Interface mutations in a minibinder against a Sphingomonas Mrr-like domain

The site considered here asks a binder to cover a largely nonpolar helical surface while accommodating the polar groups around it. Proline, methionine, leucine, tryptophan and valine side chains lie next to an aspartate, glutamines and a histidine, which generally need either water or a polar partner. The target is the restriction system protein Mrr-like N-terminal domain-containing protein of Sphingomonas, and the sequence used may represent one domain of it. All structures and binding effects are computed with a model rather than measured.

Target sequence: MQNLFGVKPQPPMEQLWLDTLLQVLKPSAQRGIRRFTMADVQRLMAEPLDHVPHHVRAPGFAAATGWMTAKGFWLERADGSFVLTPAGVDALGVSGSDEEAASETPPSAPGS

Starting 70-residue minibinder: SIYMSDEEKAVYSILKSFYRTAKATGSQGDKAGTIARIEEFLKMYRESGKASKEIIRELEKLLEKTKALP

In silico complex, binder last:
Amino acid sequence: MQNLFGVKPQPPMEQLWLDTLLQVLKPSAQRGIRRFTMADVQRLMAEPLDHVPHHVRAPGFAAATGWMTAKGFWLERADGSFVLTPAGVDALGVSGSDEEAASETPPSAPGS
Amino acid sequence: SIYMSDEEKAVYSILKSFYRTAKATGSQGDKAGTIARIEEFLKMYRESGKASKEIIRELEKLLEKTKALP
């Protein structure tokens, strides 16, 4: 079920992987970027996880990207890229226009 | 066990990254969010009975460092 309203990542490990993805996407989104290729996502996720073995990273990456879709934070385009929805922009804590002086905040605990 | 599993290493690496972000931004939101996440994992690990002694020790140290941020 990819479109479950209010679906909450469980267990805490999956929430942690989702939070990581949100954290690494946020700087790009603050620059106005709304579309990411799978290669972009893989590159951004690799930076905080450089020391993590691939057999741990692969399920974590799948969990994070799966939850992005399940929560409706992005939509996959026909070309395989992902486009942030308004809900995704809100989840990243990005203001709705230009870079403002407002501080960045990581996503809160699951449940909005 | 005494030493972190690969999964525990991933948890630690991620939470350390959150700490580094909170330190760099100086954001109270980043600090509070990082504290909450570390405490959640410590609670889970202490209750599971399967957690390594190393992950508990390292997360306790990271928690203290995060709480100590300005």

The binder meets the target with two helices. On helix 1, Ala10, Val11, Ile14, Leu15 and Phe18 cover a patch that includes target Met13, Leu16, Trp17, Leu49 and Val52. On helix 2, Glu40, Phe41 and Met44 gather around target Pro12. Each mutant is made from the running best, initially the starting design, and all mutated positions belong to the binder.

(1) R37A removes a helix 2 arginine that lies against target Gln15 and forms a salt bridge with target Asp19. In the prediction, the change seems to hurt severely. The model no longer places the binder with confidence, suggesting that the long, charged side chain helps fix its orientation.

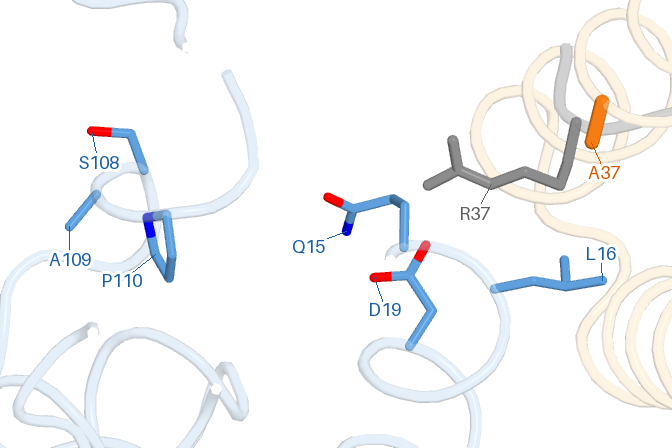
R37A near target Gln15, Leu16 and Asp19, with the old side chain in gray, the new one in orange and target residues in blue. The close-ups each come from a single predicted structure, whose polar contacts are dashed; the description keeps to bonds found in a majority of the models.

(2) D6F replaces a helix 1 aspartate that touches target Pro53 and His55 and hydrogen-bonds to the histidine. Once D6F is introduced, the binder is predicted to bind more weakly. Phe6 contacts both residues and also target Val56, but the added nonpolar contact apparently does not repay the lost polar interaction.

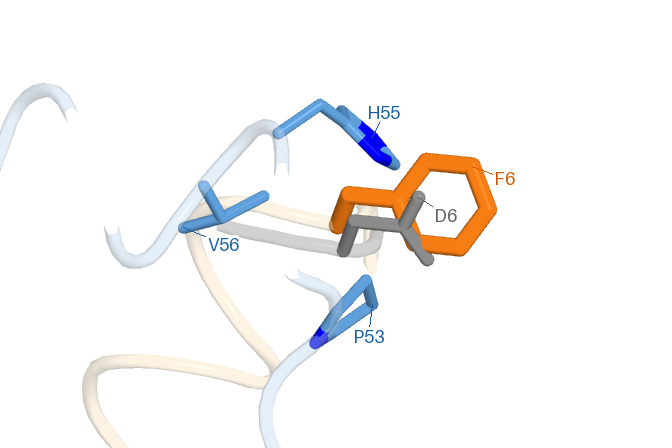
D6F beside target Pro53, His55 and Val56.

(3) F18S shrinks a helix 1 residue spanning target Leu16, Asp19, Thr20 and Gln23, while D30F alters a helix 2 position without lasting target contact. Against the target, this form is predicted to perform far worse than the running best. No reliable binding mode emerges. Loss of nonpolar cover at position 18 is a plausible cause, although the two mutations cannot be separated.

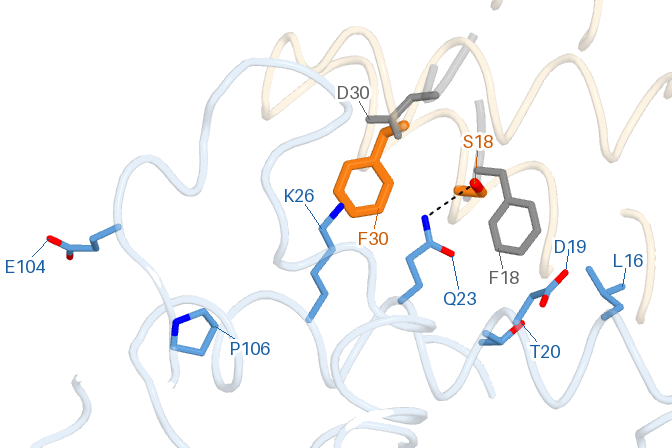
F18S and D30F with target Leu16, Asp19, Thr20, Gln23 and Lys26.

(4) F18L exchanges the same ring for leucine, and T21S trims a helix 1 threonine that only grazes target Gln23. The modelled complex bearing both is likely looser than with the running best. Leu18 and Ser21 both contact Gln23, the former with a backbone hydrogen bond, but the ring's other contacts disappear, as does the packing of binder Asp6 against target Pro53 and His55. This distant loss suggests a shift of the helix, which cannot be assigned to either mutation alone.

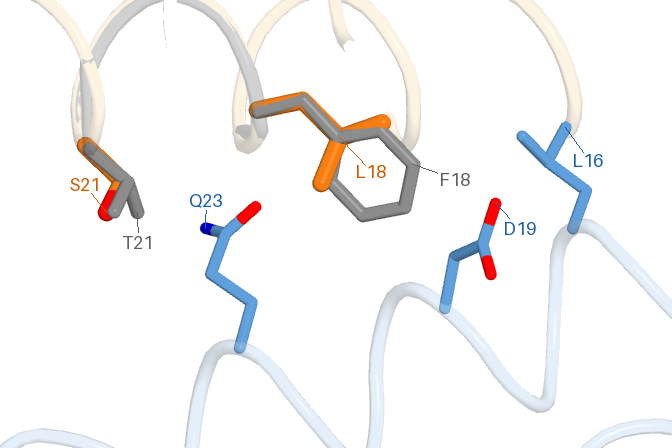
F18L and T21S near target Leu16, Asp19 and Gln23, with the old binder superimposed on the new pose.

(5) D6S shortens the aspartate that meets target Pro53 and hydrogen-bonds to target His55. D6S weakens predicted binding. Ser6 only brushes these residues and target Val56. Since phenylalanine also loses the hydrogen bond, the position probably benefits from the reach and chemistry of a carboxylate.

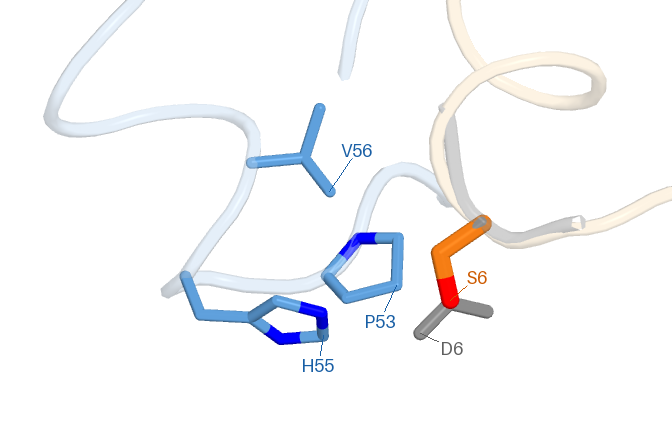
D6S beside target Pro53, His55 and Val56.

(6) D30H changes a residue with no persistent target partner, and R37V replaces the arginine paired with target Asp19. The combined change seems to hurt computed binding greatly. The binder's placement becomes uncertain, as with R37A, so the missing salt bridge may be sufficient explanation, though His30 could contribute.

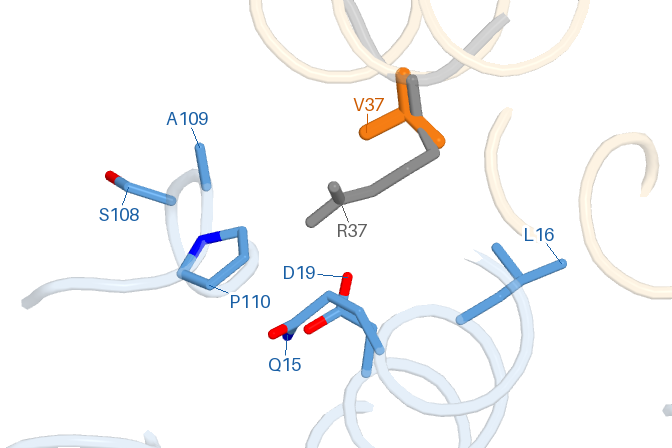
R37V near target Gln15, Leu16 and Asp19, with the mutant superimposed on the earlier design's pose.

(7) G29L adds a side chain at a noncontacting helix 2 position, while R37S removes the arginine from target Gln15 and Asp19. With both introduced, the design becomes a weaker binder in the model. Leu29 finds no stable partner and Ser37 scarcely reaches Asp19. Binder Asp6 also stops packing against target His55, and binder Ser17 loses its hydrogen bond to target Gln23. All three arginine replacements are consistent with a need for the salt bridge, but the contacts do not explain the milder penalty here.

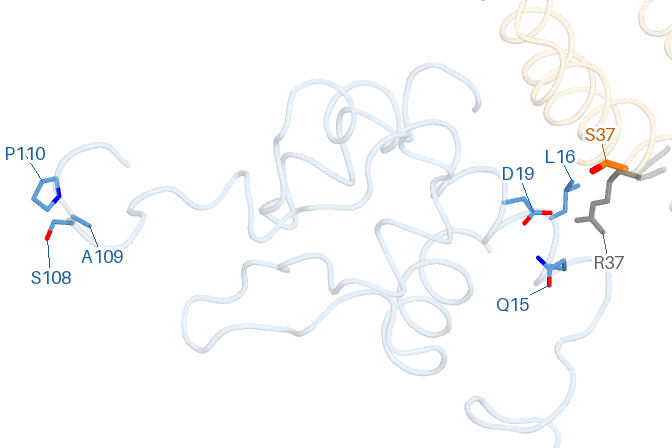
R37S near target Gln15, Leu16 and Asp19.

(8) L15F enlarges a helix 1 residue resting on target Leu16, and G29K puts lysine in place of the noncontacting glycine. Against the target, this form is predicted to perform far better than the running best, and both mutations are carried forward. Phe15 still meets Leu16, and Lys29 makes no sustained contact. The ring may cover the leucine more fully, and lysine may stabilize the helix relative to glycine, but the unchanged partners leave the source of the gain unresolved.

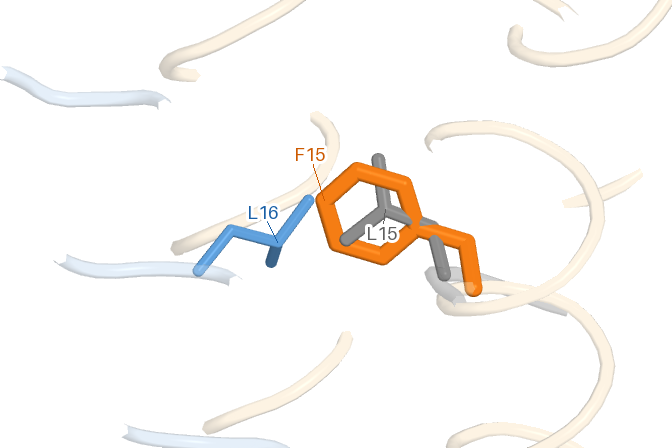
L15F beside target Leu16.

(9) I14M replaces a branched helix 1 residue lying against target Leu16, Trp17 and Leu49. The modelled complex bearing I14M is likely tighter than with the running best, and the mutation is kept. Met14 retains those partners and adds target Thr20, although binder Phe41 loses contact with target Met13. The longer, flexible side chain probably follows this surface more closely.

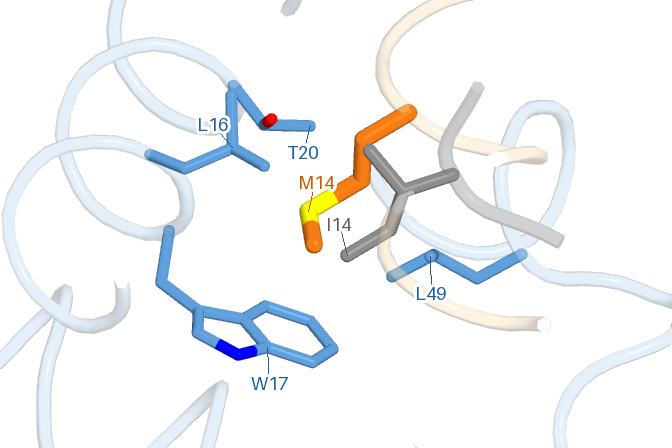
I14M among target Leu16, Trp17, Thr20 and Leu49.

(10) T21K replaces a threonine that, in the running best, both touches and hydrogen-bonds to target Gln23. T21K is predicted to weaken binding. Lys21 keeps the contact without the bond, while binder Phe41 regains target Met13. A long, charged side chain may suit this polar edge less well than a compact hydroxyl-bearing one.

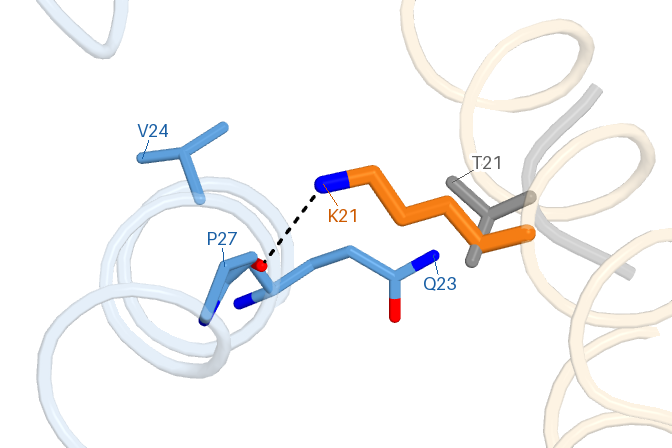
T21K near target Gln23, Val24 and Pro27.

(11) S17W replaces a helix 1 serine that hydrogen-bonds to target Gln23 and touches target Pro48, and A24R alters a noncontacting residue farther along that helix. The change seems to do essentially nothing to predicted binding and is not kept. The new tryptophan lies against target Val24, Glu47 and Pro48, Arg24 has no steady partner, and binder Phe41 regains target Met13. Binder positions 17 and 21 both lose their hydrogen bonds to Gln23, so added packing may offset lost polar contact.

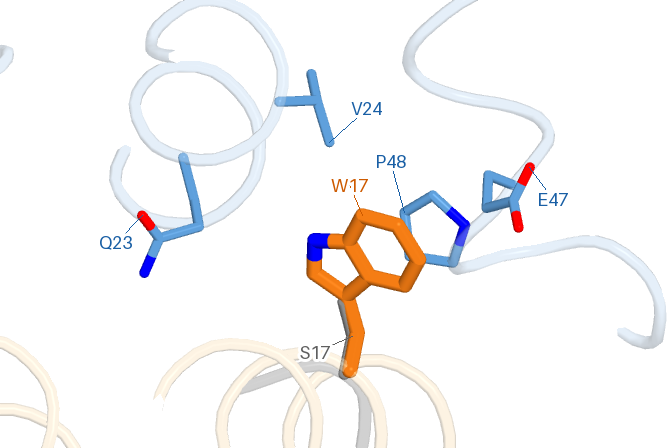
S17W near target Gln23, Val24, Glu47 and Pro48.

(12) A10P alters a helix 1 alanine that now sits against target Trp17 and Val52. Once A10P is introduced, the binder is expected to bind less tightly. Pro10 keeps both partners and adds target Val56, but binder Glu7 leaves target Met13 and binder Ser17 loses its bond to target Gln23. Proline lacks the amide hydrogen used in helical bonding and may distort the helix.

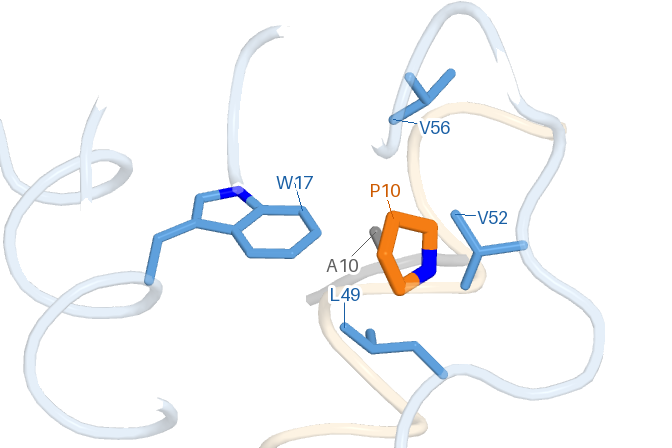
A10P among target Trp17, Leu49, Val52 and Val56.

(13) G33T and F41I both lie on helix 2, where Gly33 has no regular target contact and Phe41 covers target Pro12 and Leu16. Against the target, this form performs worse than the running best in the model. Thr33 gains no partner, Ile41 only skims Pro12, and binder Glu7 loses target Met13. Isoleucine probably lacks the ring's reach, although an effect of Thr33 cannot be excluded.

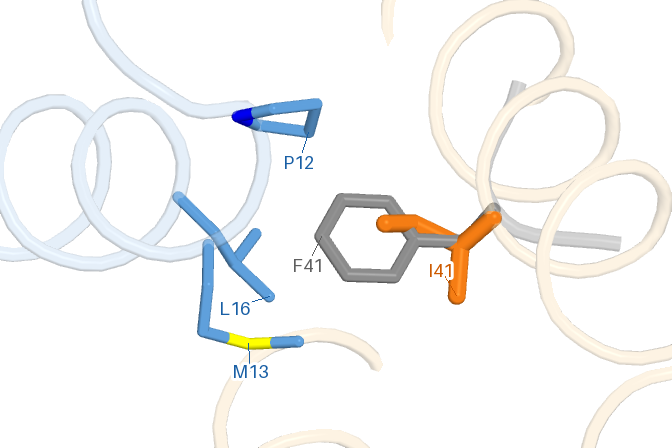
F41I near target Pro12, Met13 and Leu16.

(14) A10V adds two methyl groups to the alanine facing target Trp17 and Val52. The computed complex bearing A10V is likely much looser than with the running best. Val10 touches target Met13 and Trp17 but no longer Val52. Together with the proline result, this suggests a close approach that best accommodates a small, helix-favoring residue.

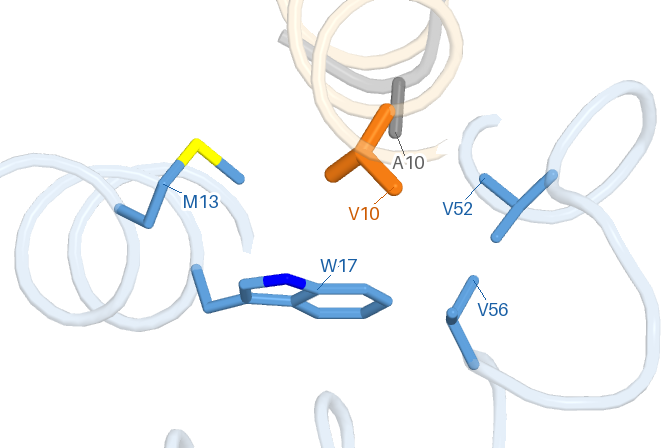
A10V among target Met13, Trp17, Val52 and Val56.

(15) F18L, now alone, replaces the ring spanning target Leu16, Asp19, Thr20 and Gln23. F18L has no appreciable effect on predicted binding and is not retained. Leu18 keeps only Asp19 and Gln23, but binder Asp30 forms a salt bridge with target Lys26, and binder Glu40 and Phe41 pick up target Pro12 and Met13, respectively. These gains may compensate for the smaller side chain. The penalty in mutant 4 may therefore reflect T21S or the earlier sequence background.

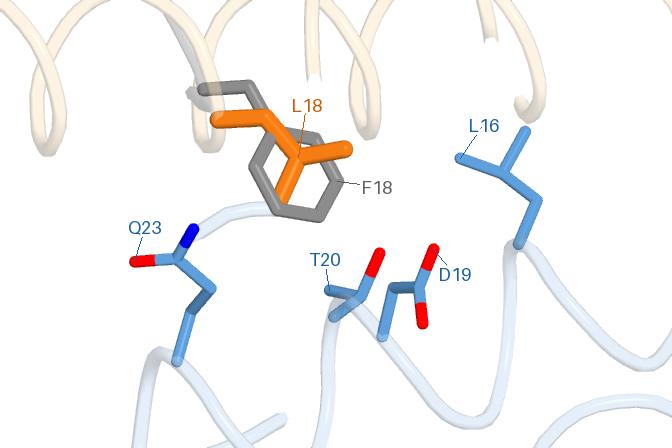
F18L near target Leu16, Asp19, Thr20 and Gln23.

(16) S5N changes a loop residue just before helix 1 that has no consistent target contact. The change seems to make no difference to computed binding and is set aside. Binder Phe41 regains target Met13, but Asn5 remains off the interface, which probably explains the tolerance.

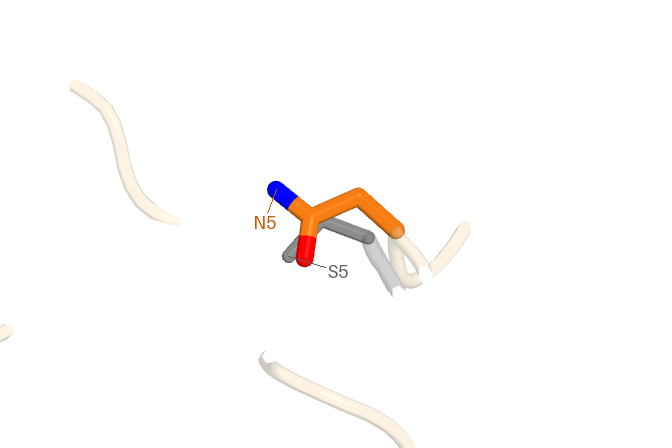
S5N, with no target residue close enough to be drawn.

(17) S17W and F18L together replace the serine contacting target Gln23 and Pro48 and the ring contacting target Leu16, Asp19, Thr20 and Gln23. Once both are introduced, predicted binding becomes neither tighter nor weaker, and the running best stands. The tryptophan meets target Val24, Glu47 and Pro48, and the leucine meets target Asp19 and Gln23. Binder Thr21 loses its hydrogen bond to Gln23, while binder Asp30 gains one and pairs with target Lys26, and binder Glu40 reaches target Pro12. This edge appears to accept alternative sets of contacts.

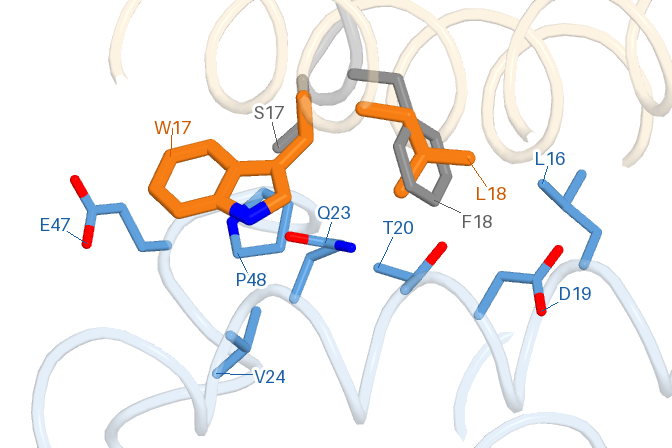
S17W and F18L with target Leu16, Asp19, Thr20, Gln23, Val24, Glu47 and Pro48.

The best design overall is mutant 9, which carries I14M, L15F and G29K. It is predicted to bind far better than the starting design, and its interface is modelled with confidence.

Final sequence: SIYMSDEEKAVYSMFKSFYRTAKATGSQKDKAGTIARIEEFLKMYRESGKASKEIIRELEKLLEKTKALP

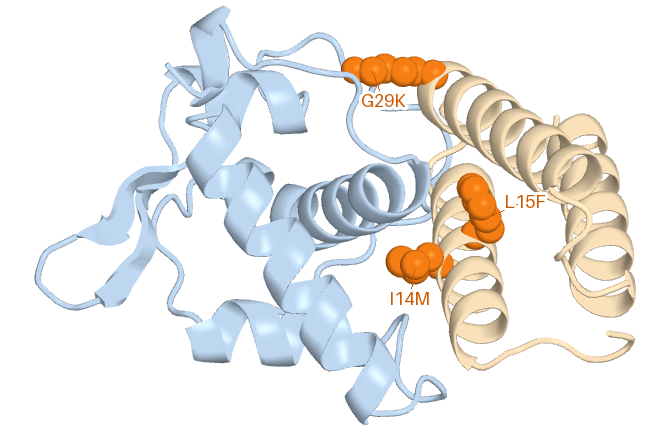
The final complex, with the target in pale blue, the binder in pale orange and side chains that differ from the start as orange spheres.

The predictions favor a nonpolar binder surface over target Pro12, Met13, Leu16 and Trp17. Its center is a flexible methionine at position 14, supported by Val11, Phe15, Phe41 and Met44. The benefit of Phe15 is seen only together with Lys29, the case for a ring at 41 also rests on a double mutant, and positions 11 and 44 are untested. Position 10 does best as alanine, while position 18 accepts phenylalanine or leucine in the final background.

Around this core, the predictions favor binder Arg37, which pairs with target Asp19 and hydrogen-bonds to the backbone of target Pro12, along with binder Asp6 against target His55 and binder Thr21 beside target Gln23. They disfavor shortening Arg37, replacing Asp6 with serine or phenylalanine, and placing proline or valine at position 10 or lysine at position 21. Extra bulk at position 17 is tolerated in the combinations tried but brings no predicted gain.